# Side-chain changes in a minibinder against a HicB family protein

The target is a HicB family protein from Comamonadaceae.

Target sequence: MPAVHEAREIVVNVYYSQEARGFWAESPDLNGLAASGDTRAEVEQEARWAAETIYEYQGRGEPPNLVFRDAKISEE

Starting binder sequence: SIIAKAIISFVETSIKEITEKFEKTKSREALIEALNDLIDTQNEALRLASELLSGDPKLQNAVAHEAISKIKKAMVSVIENH

Here is the predicted structure of the unmutated complex.
Amino acid sequence: MPAVHEAREIVVNVYYSQEARGFWAESPDLNGLAASGDTRAEVEQEARWAAETIYEYQGRGEPPNLVFRDAKISEE
Amino acid sequence: SIIAKAIISFVETSIKEITEKFEKTKSREALIEALNDLIDTQNEALRLASELLSGDPKLQNAVAHEAISKIKKAMVSVIENH
């Protein structure tokens, strides 16, 4: 059972907006985690900043690793 | 879109109110409250986009991107000014 802290991850859904010509992201695993940027790399960096910011002001130390997944808004 | 503009206007108005309230005190408690209020504003904007623009994924997507970008700038601003 030694990997519990290392194995816990925050899933981040990454969306591309053709209209904005940029990316945004949100997470079902951390309330308030969101990011936007012109490139995927920027969004990933901004998502890390957001997670660290939320954890800091909640007194939770360092957030776990983020796992990024491409996502699309459903028409349904 | 009138709905899309209304959602963004809600975000802009909320940011103004939250940051003006934060500027009065600039305490640690005021910073935490401002950040929570900005997160709540972001969540509400995304919920409104999903509910009111449900038939237009391209517009919903664009509104989400813009709302998140504006909230991020506001969060950075209150943190830098604390």

All interfaces here are modelled, and the effects on binding are predicted from them, not measured.

## Round 1: I39->E

Binder I39, in helix 2, rests against target G32. With glutamate here, predicted affinity falls sharply. E39 hydrogen-bonds to target N31, but the binder shifts and its K72 loses target W49. Burying a charge against this loop probably costs more than the bond returns.

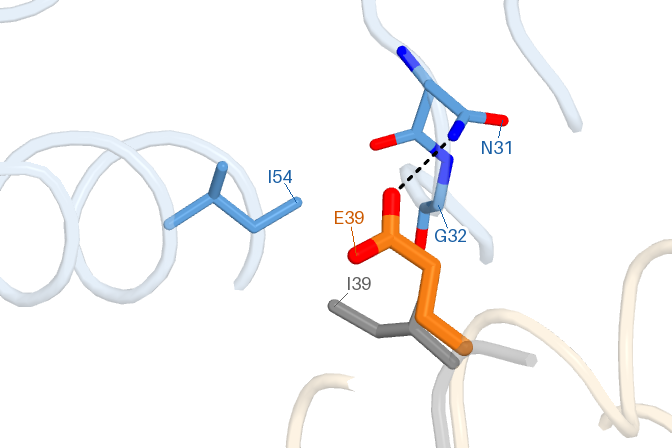
I39->E with target N31, G32 and I54; the old side chain is gray, the new one orange and the target's residues blue. Each close-up shows one of several predicted models, with close polar atoms joined by dashes; some don't hold up in repeat predictions, and the text doesn't count them.

## Round 2: A64->Y

Binder A64, in helix 3, touches W24 on a target strand. The tyrosine variant comes out far behind in the prediction. It cannot be placed reliably on the target, perhaps because the ring is too bulky.

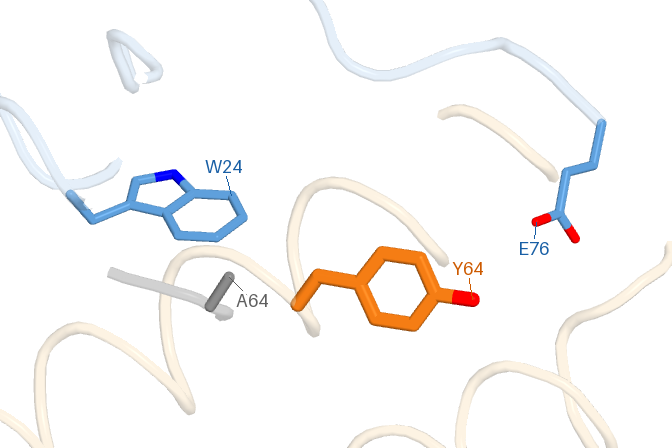
A64->Y with target W24 and E76.

## Round 3: I79->V

Binder I79, late in helix 3, contacts target W49. Predicted affinity rises with valine, and this becomes the working design. V79 keeps the contact, while binder I32, L46 and S69 now reach target Y57, W24 and S36, respectively. The shorter side chain may let the helices settle closer.

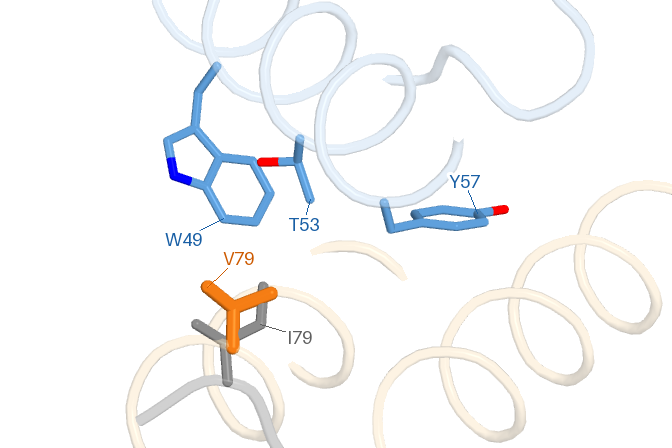
I79->V with target W49, T53 and Y57.

## Round 4: I32->V

Binder I32, in helix 2, lies against target Y57. Valine comes out behind in the prediction. It still touches the ring, but presumably covers less of it.

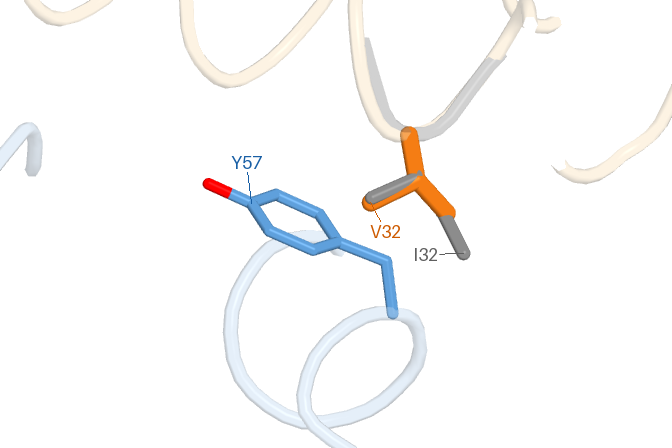
I32->V beside target Y57.

## Round 5: K72->R

Binder K72 forms a salt bridge with E46 on a target helix. Arginine comes out ahead in the prediction and joins the working design. The bridge persists, binder R28 and L31 gain target Y57, and binder Q42 gains target A34, although binder N36 and I68 lose contacts. The benefit may come from this wider adjustment.

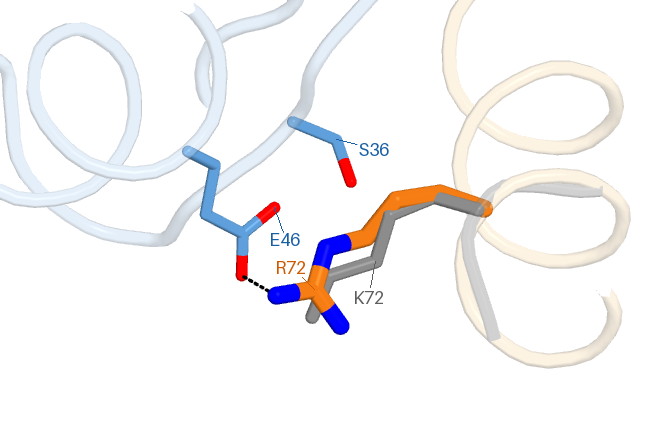
K72->R with target S36 and E46.

## Round 6: I2->P and S54->A

Neither binder I2, in helix 1, nor S54, in a loop, makes lasting contact with the target. Predicted affinity stays about level, and neither change is kept. P2 remains off the interface and A54 only grazes target E75. Binder R72 adds contacts with target A34 and A35, to no evident benefit.

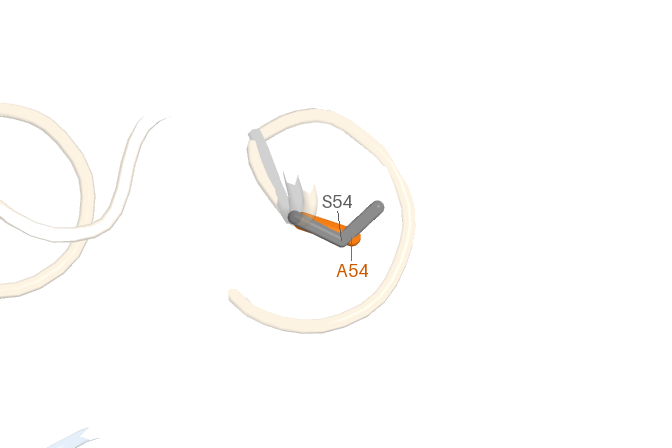
S54->A, with no target residue near enough to draw.

## Round 7: R28->Q

Binder R28 leans on target Y57. Predicted affinity falls with glutamine. Q28 and binder L31 both lose that tyrosine, though binder N36 and I39 pick it up. Arginine's longer reach probably matters here.

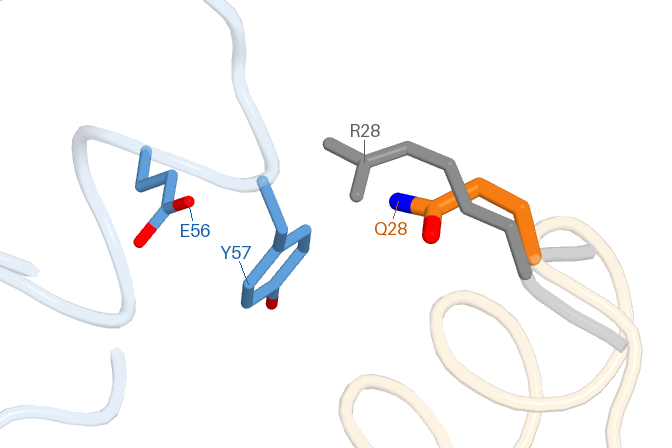
R28->Q with target E56 and Y57.

## Round 8: S54->A

Binder S54, which has no stable target partner, now changes alone. The prediction is essentially unmoved, so serine stays. Alanine also sits off the interface, and binder P57 loses target E75 at no apparent cost.

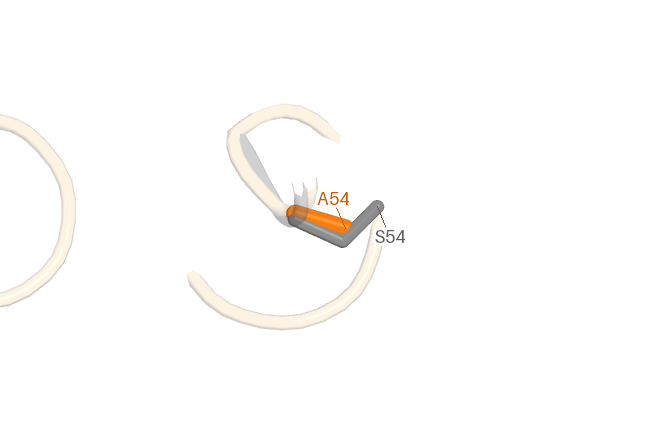
S54->A, with no target residue in drawing range.

## Round 9: N61->V and A62->V

Binder N61 hydrogen-bonds to target W24 and the Y16 backbone, and touches target S17 and I73. Binder A62 meets target E19. The pair comes out far behind in the prediction. V61 retains only target S17, V62 brushes target A20, and binder H65 loses target G22 and F23. Lost hydrogen bonds and valine's poor fit to helices are plausible causes, but the changes cannot be separated.

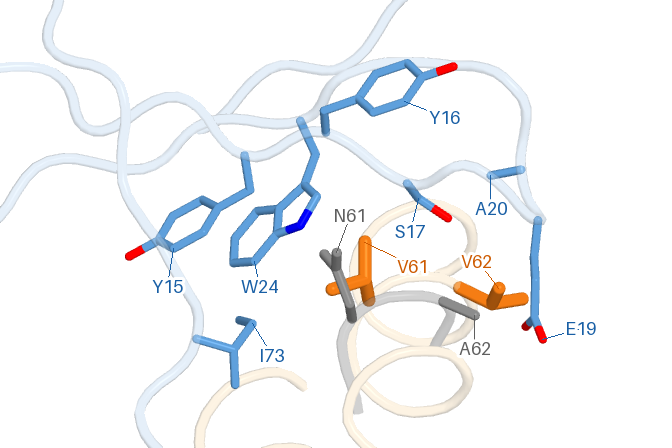
N61->V and A62->V with target Y16, S17, E19, A20 and W24.

## Round 10: N61->L and R72->K

Binder N61 bonds to target Y16 and W24, while binder R72 pairs with target E46. Predicted affinity falls steeply when both change. No dependable bound arrangement emerges. Because earlier designs dock with lysine at 72, suspicion falls on leucine's nonpolar side chain, which is not tested alone.

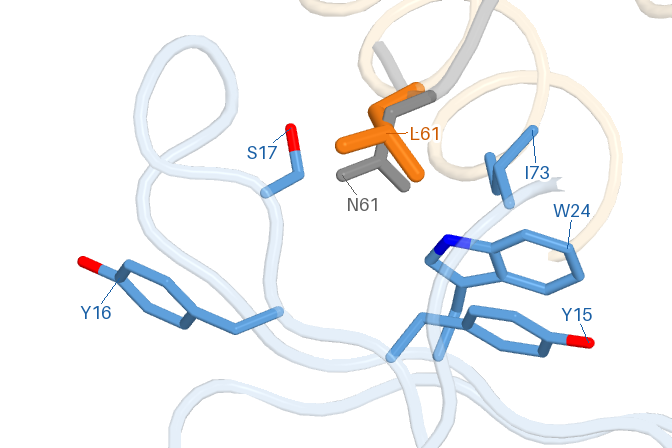
N61->L with target Y16, S17, W24 and I73.

## Round 11: A64->V and R72->Y

Binder A64 sits against target W24, and binder R72 bridges to target E46. This variant lands far behind in the prediction. V64 keeps its partner and Y72 trades the salt bridge for a hydrogen bond, while binder Q42, L46 and S69 lose contacts. The missing charge may be responsible, though valine could contribute.

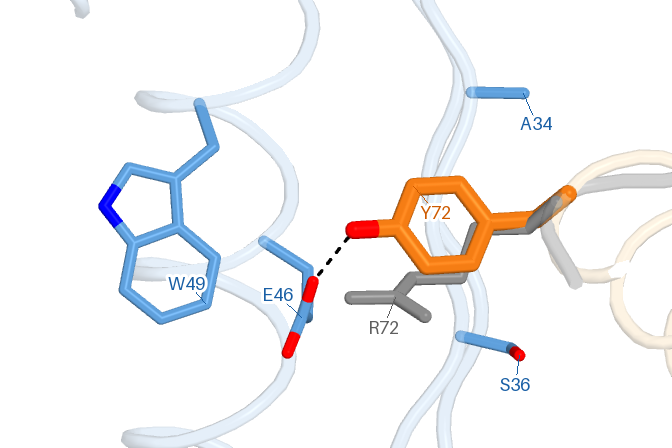
R72->Y with target A34, S36, E46 and W49.

## Round 12: Q42->L

Binder Q42 hydrogen-bonds to the backbone of target G32 and touches target A34. With leucine, predicted affinity falls. L42 only skims that alanine, and binder R28, L31 and L46 lose their aromatic partners. The target loop's backbone seems to need a polar neighbor.

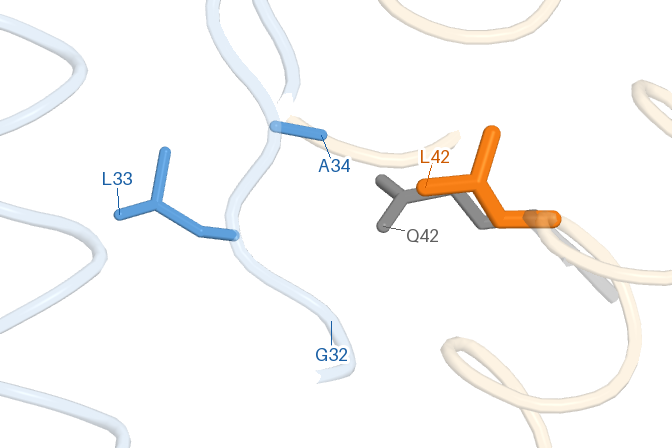
Q42->L with target G32, L33 and A34.

## Round 13: H65->Y

Binder H65 lies across target A20, G22, F23 and W24. Tyrosine comes out about even in the prediction and is not adopted. It keeps these contacts, reaches target S36 and hydrogen-bonds to target D38. The site appears to accept a larger ring, while the new bond may merely replace one with water.

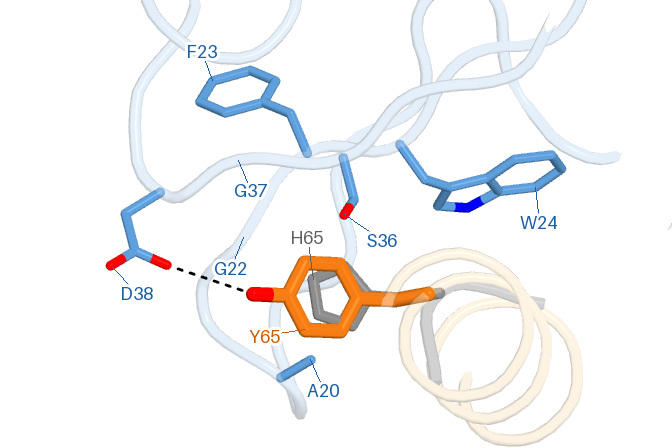
H65->Y with target A20, G22, F23, W24, S36 and D38.

## Round 14: K58->H

Binder K58 makes only glancing contact with target E19. Predicted affinity holds steady with histidine, and lysine stays. H58 is similarly loose against target Q18 and E19, suggesting a peripheral position.

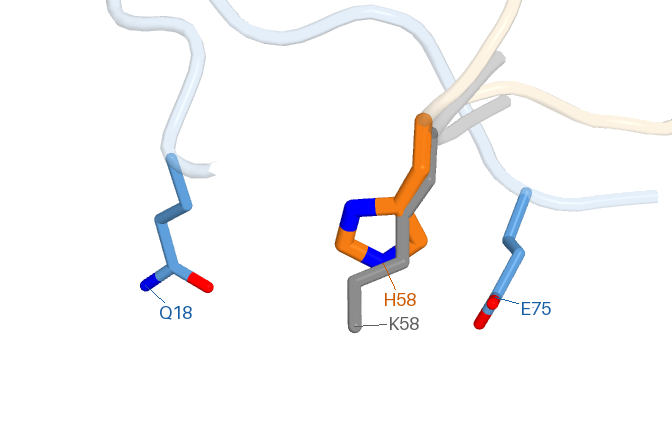
K58->H with target Q18 and E75.

## Round 15: L46->K and A64->I

Binder L46 and A64 both touch target W24. The pair roughly ties with the working design in the prediction and is set aside. K46 forms a salt bridge with target E26 and I64 stays on the tryptophan. Binder I68 and M75 gain contacts as P57 and S69 lose them, so the effects may cancel. Position 64 can evidently hold more than alanine in this setting.

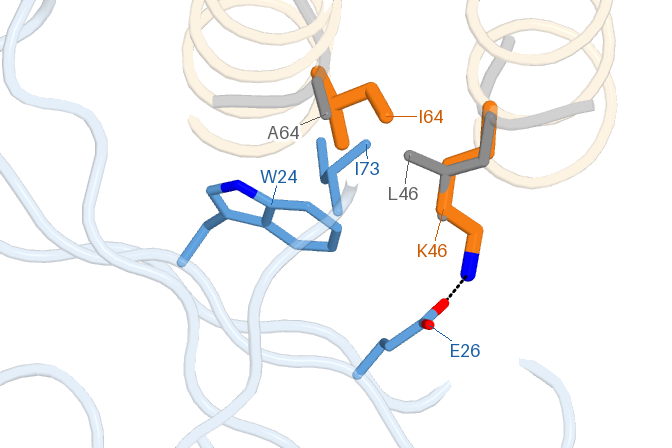
L46->K and A64->I with target W24, E26 and I73.

## Round 16: N61->S and H65->F

Binder N61 bonds to target Y16 and W24, and binder H65 covers target A20 and G22 through W24. Predicted affinity rises, and both changes enter the working design. S61 gives up target Y16 but bonds to target W24 through both side chain and backbone. F65 keeps the histidine's contacts and adds target S36, while binder P57, I68 and M75 gain target I73, W24 and W49, respectively. A small polar residue beside a nonpolar ring may seat helix 3 better, but neither change can be credited alone.

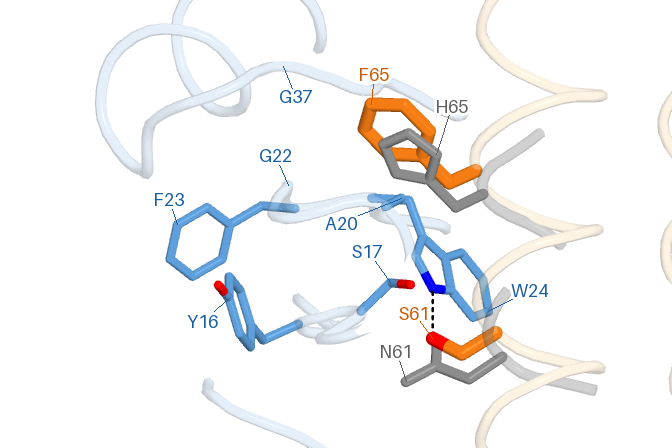
N61->S and H65->F with target Y16, S17, A20, G22, F23 and W24.

## Round 17: R72->K

Binder R72 holds its salt bridge to target E46. Returning to lysine leaves predicted affinity about the same, and arginine is retained. K72 keeps the bridge and touches target W49, so arginine's earlier advantage seems to depend on the surrounding sequence.

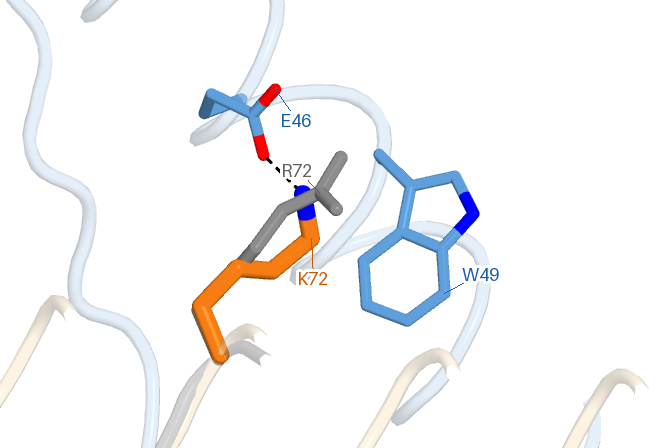
R72->K with target E46 and W49.

## The design with N61->S, H65->F, K72->R and I79->V

The working design from round 16 is the best overall. It comes out far ahead of the start in the prediction, and its interface is modelled with confidence.

Final binder sequence: SIIAKAIISFVETSIKEITEKFEKTKSREALIEALNDLIDTQNEALRLASELLSGDPKLQSAVAFEAISKIRKAMVSVVENH

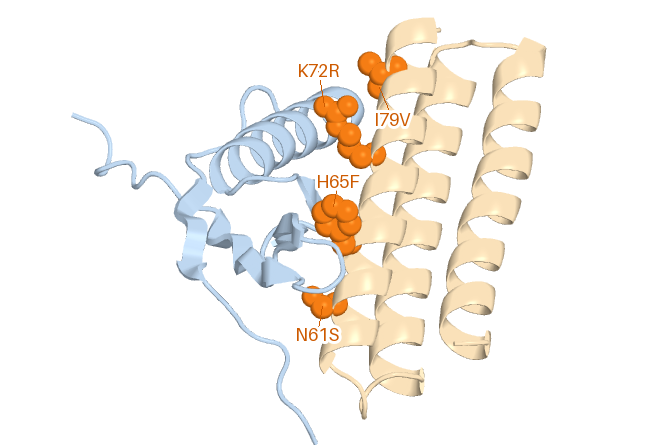
The final complex, with the target pale blue, the binder pale orange and the side chains that differ from the start as orange spheres.

## What this target wants from a binder

Along binder helix 3, the predictions favor nonpolar cover for two target tryptophans. Binder A64, I68 and an aromatic ring at 65 surround target W24, supported by a hydrogen-bonding side chain at 61. Binder M75, V76 and V79 meet target W49, with valine preferred to isoleucine at 79. Between these patches, arginine or lysine at binder 72 pairs with target E46.

Along helix 2, they favor isoleucine at 32 and arginine at 28 near target Y57, a nonpolar residue at 39, and glutamine at 42 to bond with the target G32 backbone.

They disfavor glutamate at binder 39, leucine at 42 and tyrosine at 64. Nonpolar residues at 61 and loss of the charge at 72 also look risky, though that evidence comes only from paired changes. The changes tried at binder 2, 54 and 58 make little predicted difference.